Biochemist: How does this starting antibody Fv sit on DNA-directed RNA polymerase subunit Rpo11 from Halorubrum lacusprofundi?

Starting design: VH: QVQLVQSGAEVKKPGASVKVSCKASGYNFDEYNMHWVRQAPGQGLEWMGRIRPAIGLTKYAPRLQDRVTMTRDTSTSTVYMELSSLRSEDTAVYYCARLFQGTDDYWGQGTTVTVSS VL: DVVMTQSPLSLPVTLGQPASISCKSSQSLVDSSGNTNLNWFQQRPGQSPRRLIYWASKRGSGVPDRFSGSGSGTDFTLKISRVEAEDVGVYYCMQSRQYPYTFGQGTRLEIK

Target: MELRVIEKTDTELRIEIAGEDHTFMNVLKGVLLETDDVAAATYDMNPEQSGGQTEPVLTVKSESGDPLDVLAEGAESITDRTGALRDAVKAA

Predicted complex (target, then binder):
Amino acid sequence: MELRVIEKTDTELRIEIAGEDHTFMNVLKGVLLETDDVAAATYDMNPEQSGGQTEPVLTVKSESGDPLDVLAEGAESITDRTGALRDAVKAA
Amino acid sequence: QVQLVQSGAEVKKPGASVKVSCKASGYNFDEYNMHWVRQAPGQGLEWMGRIRPAIGLTKYAPRLQDRVTMTRDTSTSTVYMELSSLRSEDTAVYYCARLFQGTDDYWGQGTTVTVSS
Amino acid sequence: DVVMTQSPLSLPVTLGQPASISCKSSQSLVDSSGNTNLNWFQQRPGQSPRRLIYWASKRGSGVPDRFSGSGSGTDFTLKISRVEAEDVGVYYCMQSRQYPYTFGQGTRLEIK
């Protein structure tokens, strides 16, 4: 996975997430939208409208705080959820 | 251009419920939280809560959380605020607002709710 | 809850003179971007509120430059360099750092 910041302001992050698919991007969007500091999270698999010539682009809008910190929090939430599943499986 | 248009004035009796609508236009409805703010006659502004339209997630002011419900309909770009168990103290003008910092704010025209016997 | 305290609550001003409104928060409003989540709203008689200032000092679009916001941490000031007749109304500070969002009590500005 390789990241490329396209645009960053105090409230908005547009970031390319190379090598990921619709499934990962949708999970990431879902956890971000559950975060208190978020106003919006969206992704585009084909941002140039040219048949998928570029990598997926995530857009995050934060109502408070740095959108990069918000993205990192979302990533931790994915890790926590997969860890919780693994622990539940081990206990069965 | 961004517009927030609210439903008309309501007169209610104590113990009833009221549901106020706010139709948004001129922007991508799912990209911004929508807030509700009320103002009793001659009084200041009180934040009631907000809804995240993309997933319907809400956060309410603790004073009101037992009585307020916010919902949305993405197909009509409309948010709703319902306040139950109305009291005379709930007589107010109710505003929907988009308050995101870094862009301009937008407010509905206000909906007067009167609670009287 | 973050408590927002405005002073004065009533502000009679002579037309063309400066006006100053103070707002104090019970805790810091600074976020991880370094922005201060303090807003100033104007409500003219019979109208919806309108935001004049966000991030303590940034003017909204179309807000005259006679309005300025300043302050950091917990002490904030809204200034009007020369009051005009259209400035009559109530002014509110509001913090948007954390839920619930909270307003000051309001300052009624009137022309003497």

Structural biologist: The structures are computer models, and every effect on binding is predicted from them rather than measured. With each chain numbered sequentially, heavy-chain CDR2 covers target L33 to V38, where a helix runs into a loop. Heavy-chain CDR1 and CDR3 gather around target K61 to E63, while light-chain CDR1 and CDR2 reach target D10, T11, G65, D66 and D69. The site is rich in acidic side chains and exposed backbone.

Biochemist: What does heavy-chain R52Y do?

Structural biologist: The arginine hydrogen-bonds to the backbone of target L33, T35, D36 and V38. With tyrosine, predicted affinity is far lower, and the mutant cannot be placed reliably. A neutral ring probably cannot replace a flexible, positive donor among backbone carbonyls.

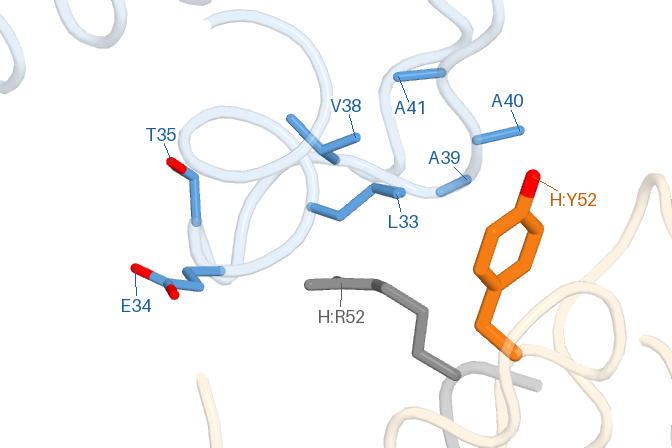
Heavy-chain R52Y near target L33, T35 and V38, with the old side chain gray, the new one orange and target residues blue. Dashes in these pictures mark polar contacts in a single prediction; the description keeps to bonds found in a majority of the models.

Biochemist: How about heavy-chain R52I and F100L with light-chain S32H and R97H?

Structural biologist: Besides the backbone bonds of heavy-chain R52, this involves heavy-chain F100, lying against target T11, A39 and K61 to E63. Light-chain S32 bonds to target D66 and D69, and light-chain R97 grazes target S64. Predicted affinity is probably lower, so the start remains the incumbent. The Fv docks differently, near target L3 to V5, G19 and E20. Losing several anchors may release the original site, but no single substitution can be blamed.

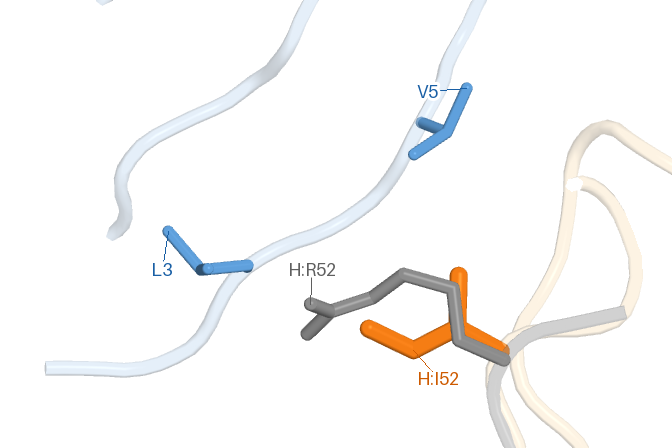
Heavy-chain R52I near target L3 and V5, with the old binder laid onto the new pose.

Biochemist: And heavy-chain I55K?

Structural biologist: This CDR2 isoleucine rests against target L33. Predicted affinity falls steeply, and no dependable binding arrangement emerges. A charged lysine is presumably a poor partner for that hydrophobic leucine.

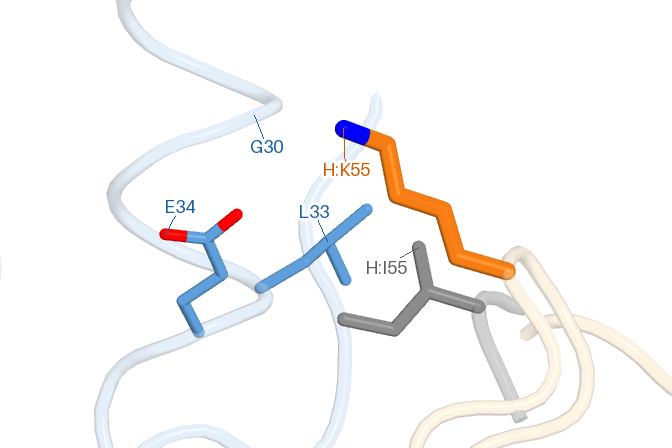
Heavy-chain I55K beside target G30, L33 and E34.

Biochemist: What happens with light-chain N37Y?

Structural biologist: The CDR1 asparagine only brushes target E63 and S64. Predicted affinity is higher, and this mutant becomes the incumbent. Tyrosine lies against target S64 and hydrogen-bonds to the G65 backbone, apparently spanning a gap the shorter residue leaves open. Nearby, light-chain S33 gains a bond to target D69, while light-chain D31 loses its bond to target G65.

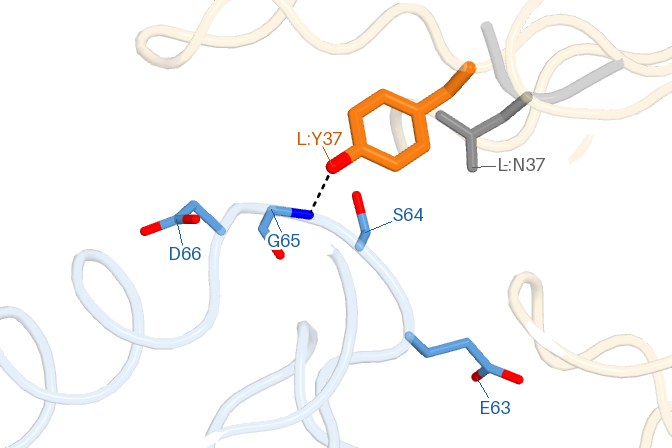
Light-chain N37Y beside target E63 to D66.

Biochemist: What about heavy-chain L57K, F100H and Q101E with light-chain N35R?

Structural biologist: Heavy-chain L57 touches target E34, heavy-chain F100 covers the patch around target K61, and heavy-chain Q101 skims target T11 and E63. Light-chain N35 now has no consistent partner. Predicted affinity is about the same, so the incumbent stays.

The lysine forms a salt bridge with target E34, and the histidine and glutamate bond to the backbone of target S62 and E63, respectively. The arginine pairs with target D10 and bonds to nearby backbone. Losses may offset these gains, including the bond from heavy-chain N33 to target E63 and the bridge from heavy-chain R50 to target D36.

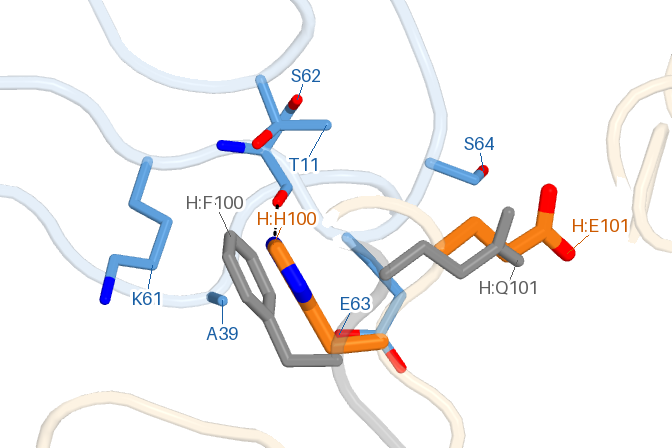
Heavy-chain F100H and Q101E among target T11, A39 and K61 to S64.

Biochemist: Take heavy-chain N33L with light-chain Y37G, A56V and R59L.

Structural biologist: Heavy-chain N33 hydrogen-bonds to target E63 and the V38 backbone, and light-chain Y37 holds target S64 and G65. The other two, in light-chain CDR2, make no lasting contact. This mutant has much lower predicted affinity and no trustworthy pose. Removing the asparagine's polar group and the tyrosine's ring is a plausible cause, though the effects cannot be separated.

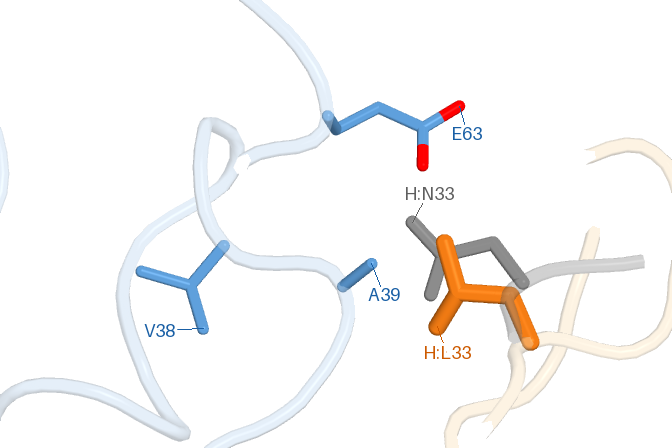
Heavy-chain N33L near target V38, A39 and E63.

Biochemist: Suppose heavy-chain R52K accompanies heavy-chain F100H and Q101E and light-chain N35R?

Structural biologist: Heavy-chain R52 grips the backbone at the end of the target helix; of the other three, only the phenylalanine makes substantial contact, around target K61. Predicted affinity rises, and all four substitutions enter the incumbent.

Lysine keeps bonds to the backbone of target L33, T35 and V38. Histidine bonds to target T11 and the S62 backbone, glutamate pairs backbone to backbone with target E63, and the new arginine bonds to the backbone of target D10, S64 and G65. This wider recognition of backbone may explain the gain. The earlier mutant sharing three of these substitutions differs at both heavy-chain 52 and 57, so the credit stays with the group.

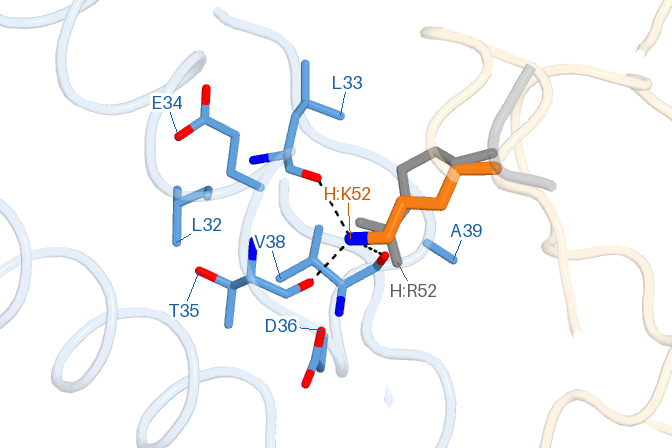
Heavy-chain R52K beside target L33, T35, D36 and V38.

Biochemist: What does heavy-chain L57K do on its own here?

Structural biologist: The leucine leans on target E34. Predicted affinity is far lower with lysine, although it forms a salt bridge and a backbone hydrogen bond with that glutamate. Elsewhere, heavy-chain E31 loses its bridge to target K61, and light-chain R35 its packing against target G65. Those changes may contribute, but they do not readily explain so large a drop.

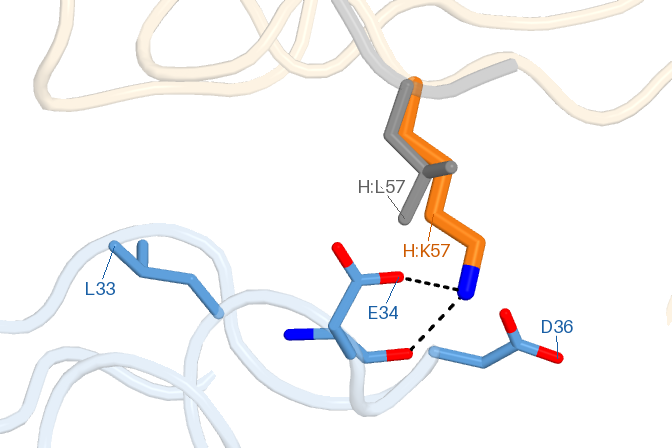
Heavy-chain L57K near target L33, E34 and D36.

Biochemist: And heavy-chain D104R?

Structural biologist: This CDR3 aspartate has no regular contact with the target. Predicted affinity is essentially unchanged, and the substitution is not kept. Arginine finds no partner either, so the position is probably too distant for its charge to matter much.

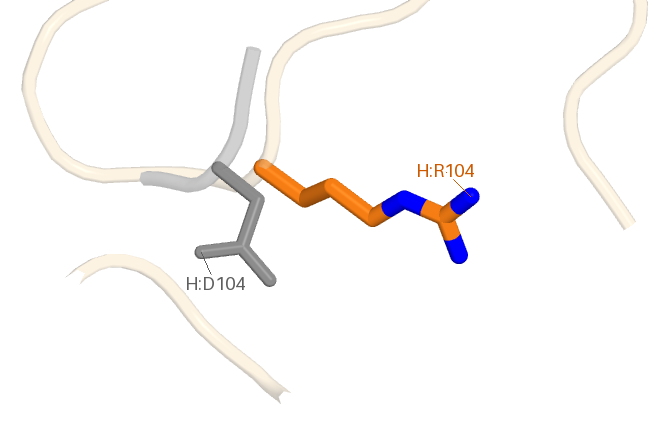
Heavy-chain D104R, with no target residue close enough to draw.

Biochemist: How does light-chain Y99K fare?

Structural biologist: In the incumbent, this CDR3 tyrosine sits against target D36. Predicted affinity is slightly higher, making this mutant the new incumbent. Lysine preserves the contact and adds a salt bridge to D36. Heavy-chain K59 loses its own bridge to that aspartate, and this exchange of partners may be why the gain is small.

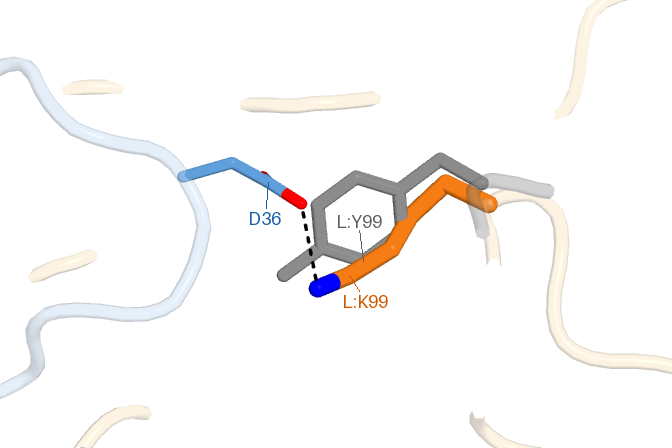
Light-chain Y99K beside target D36.

Biochemist: With that lysine in place, what about heavy-chain L57K?

Structural biologist: The leucine now only grazes target L33 and E34. Predicted affinity holds about level, and leucine stays. Lysine again bridges to target E34 and bonds to its backbone. That salt bridge has appeared in three backgrounds without a predicted gain, perhaps because it scarcely repays the cost of taking both charges out of water.

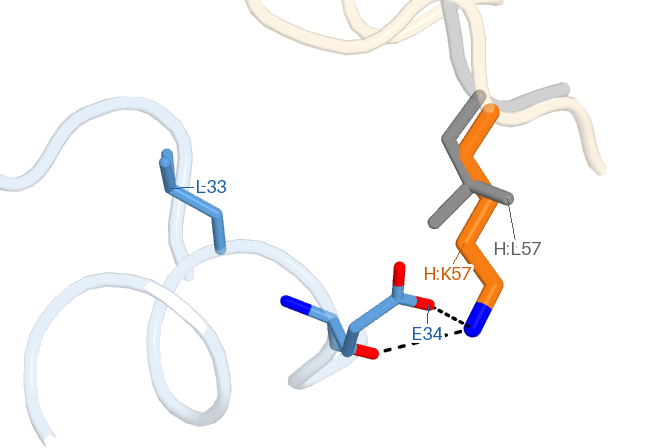
Heavy-chain L57K beside target L33 and E34.

Biochemist: What comes of heavy-chain E31Y?

Structural biologist: This CDR1 glutamate touches target A40 and forms a salt bridge with K61. There is little change in predicted affinity, so the incumbent stands. Tyrosine lies against both target residues, while heavy-chain Y32 loses its hydrogen bond to target K61. Ring packing seems to compensate for the lost polar contacts.

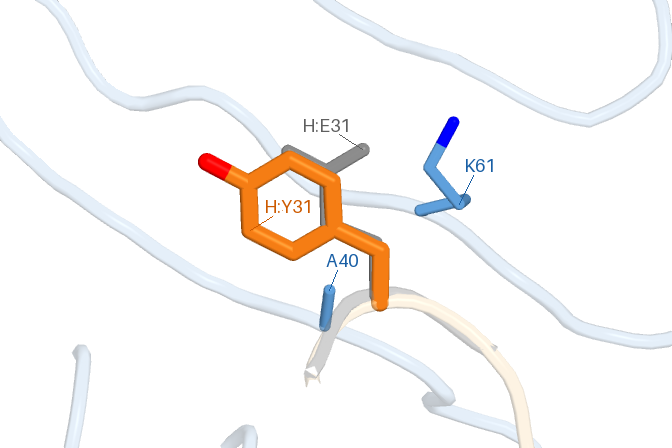
Heavy-chain E31Y near target A40 and K61.

Biochemist: And heavy-chain H35D?

Structural biologist: The CDR1 histidine hydrogen-bonds to target E63. Predicted affinity comes out slightly lower. Aspartate puts a negative charge beside that glutamate, which also loses its bond from heavy-chain N33. Repulsion is the likely cost, perhaps softened by new contacts from heavy-chain H100 to target T11 and E63.

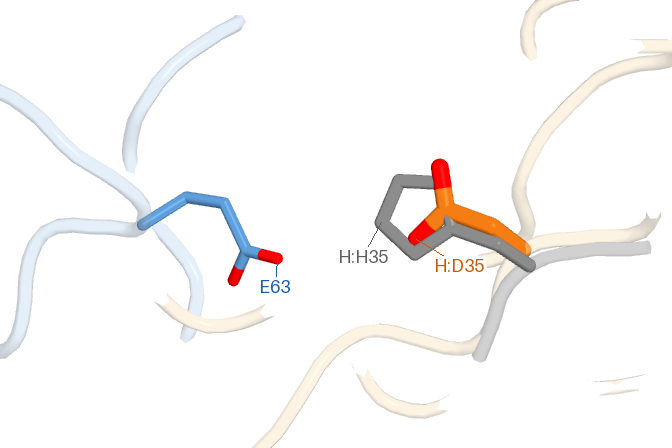
Heavy-chain H35D beside target E63.

Biochemist: What is the effect of heavy-chain H100L?

Structural biologist: The histidine rests on target K61 and E63 and bonds to the S62 backbone. Predicted affinity is much the same, and histidine is retained. Leucine gives up the hydrogen bond but touches target T11 as well as K61 and E63, suggesting that filling this space serves about equally well.

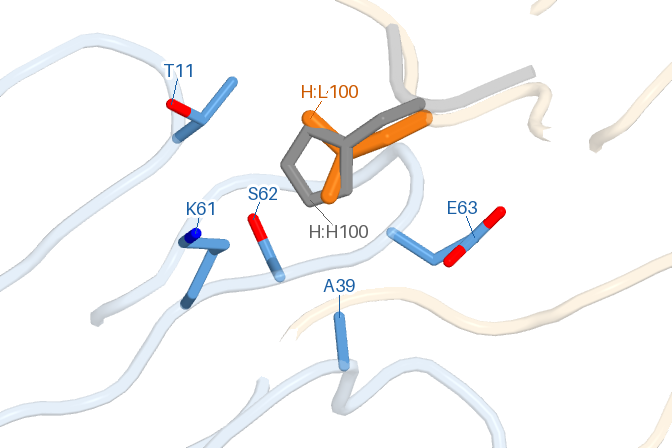
Heavy-chain H100L among target T11, A39 and K61 to E63.

Biochemist: How about its neighbour, heavy-chain E101G?

Structural biologist: The glutamate touches target S64 and shares a backbone hydrogen bond with target E63. Predicted affinity hardly moves, leaving the incumbent in place. Glycine loses the S64 contact but keeps the bond, which needs no side chain. The main chain therefore seems to do most of the work here.

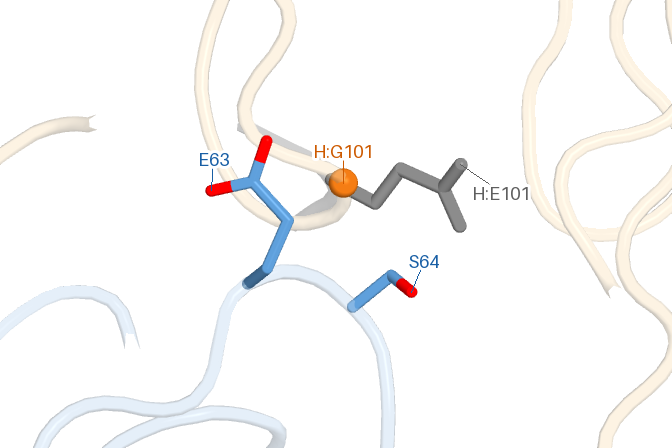
Heavy-chain E101G beside target E63 and S64.

Biochemist: What does light-chain W55R do?

Structural biologist: This CDR2 tryptophan covers target D10 and T11 and bonds to the S64 backbone. Predicted affinity is comparable, and tryptophan stays. Arginine trades those contacts for a salt bridge with target D10, while light-chain R35 ends up near the like charge of target K8. The gains and costs appear to cancel.

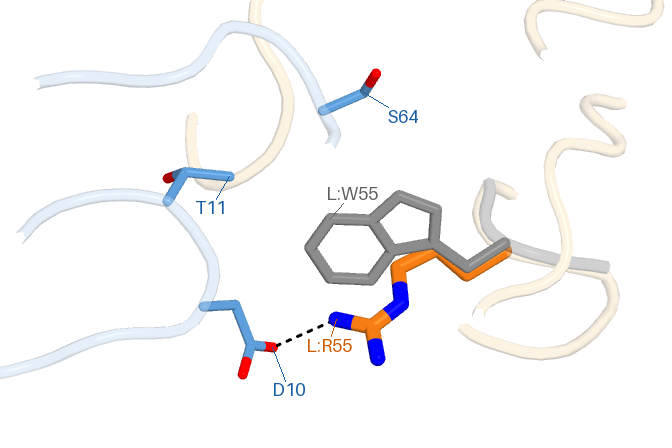
Light-chain W55R near target D10, T11 and S64.

Biochemist: Which design ranks best overall?

Structural biologist: The incumbent carrying heavy-chain R52K, F100H and Q101E with light-chain N35R, N37Y and Y99K. Its predicted affinity is far higher than the start's, and its interface is modelled with confidence.

Final design: VH: QVQLVQSGAEVKKPGASVKVSCKASGYNFDEYNMHWVRQAPGQGLEWMGRIKPAIGLTKYAPRLQDRVTMTRDTSTSTVYMELSSLRSEDTAVYYCARLHEGTDDYWGQGTTVTVSS VL: DVVMTQSPLSLPVTLGQPASISCKSSQSLVDSSGRTYLNWFQQRPGQSPRRLIYWASKRGSGVPDRFSGSGSGTDFTLKISRVEAEDVGVYYCMQSRQKPYTFGQGTRLEIK

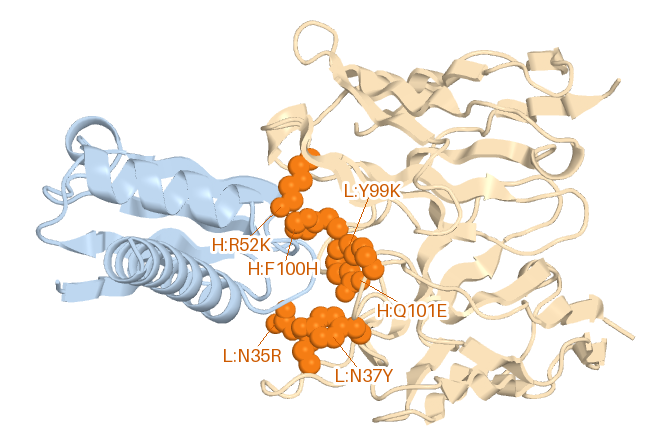
The whole final complex, with the target pale blue, the binder pale orange and side chains that differ from the start as orange spheres.

Biochemist: So what does this target want from a binder?

Structural biologist: The predictions favor hydrogen bonds to its exposed backbone, supported by close packing. That means a flexible, positive donor at heavy-chain 52 for the helix end, a hydrophobic residue at heavy-chain 55 against target L33, and polar donors at heavy-chain 33 and 35 for target E63. They also favor tyrosine at light-chain 37 against target S64 and G65 and, modestly, lysine at light-chain 99 for target D36. Arginine at light-chain 35 fits the pattern, though its support comes only from a combination.

Heavy-chain 31, 100, 101 and 104 and light-chain 55 tolerate the alternatives tried singly. The predictions argue against tyrosine at heavy-chain 52, lysine at heavy-chain 55 and an acid at heavy-chain 35. Acidic as the site is, an added salt bridge does not guarantee higher predicted affinity: lysine at heavy-chain 57 makes one and is neutral at best.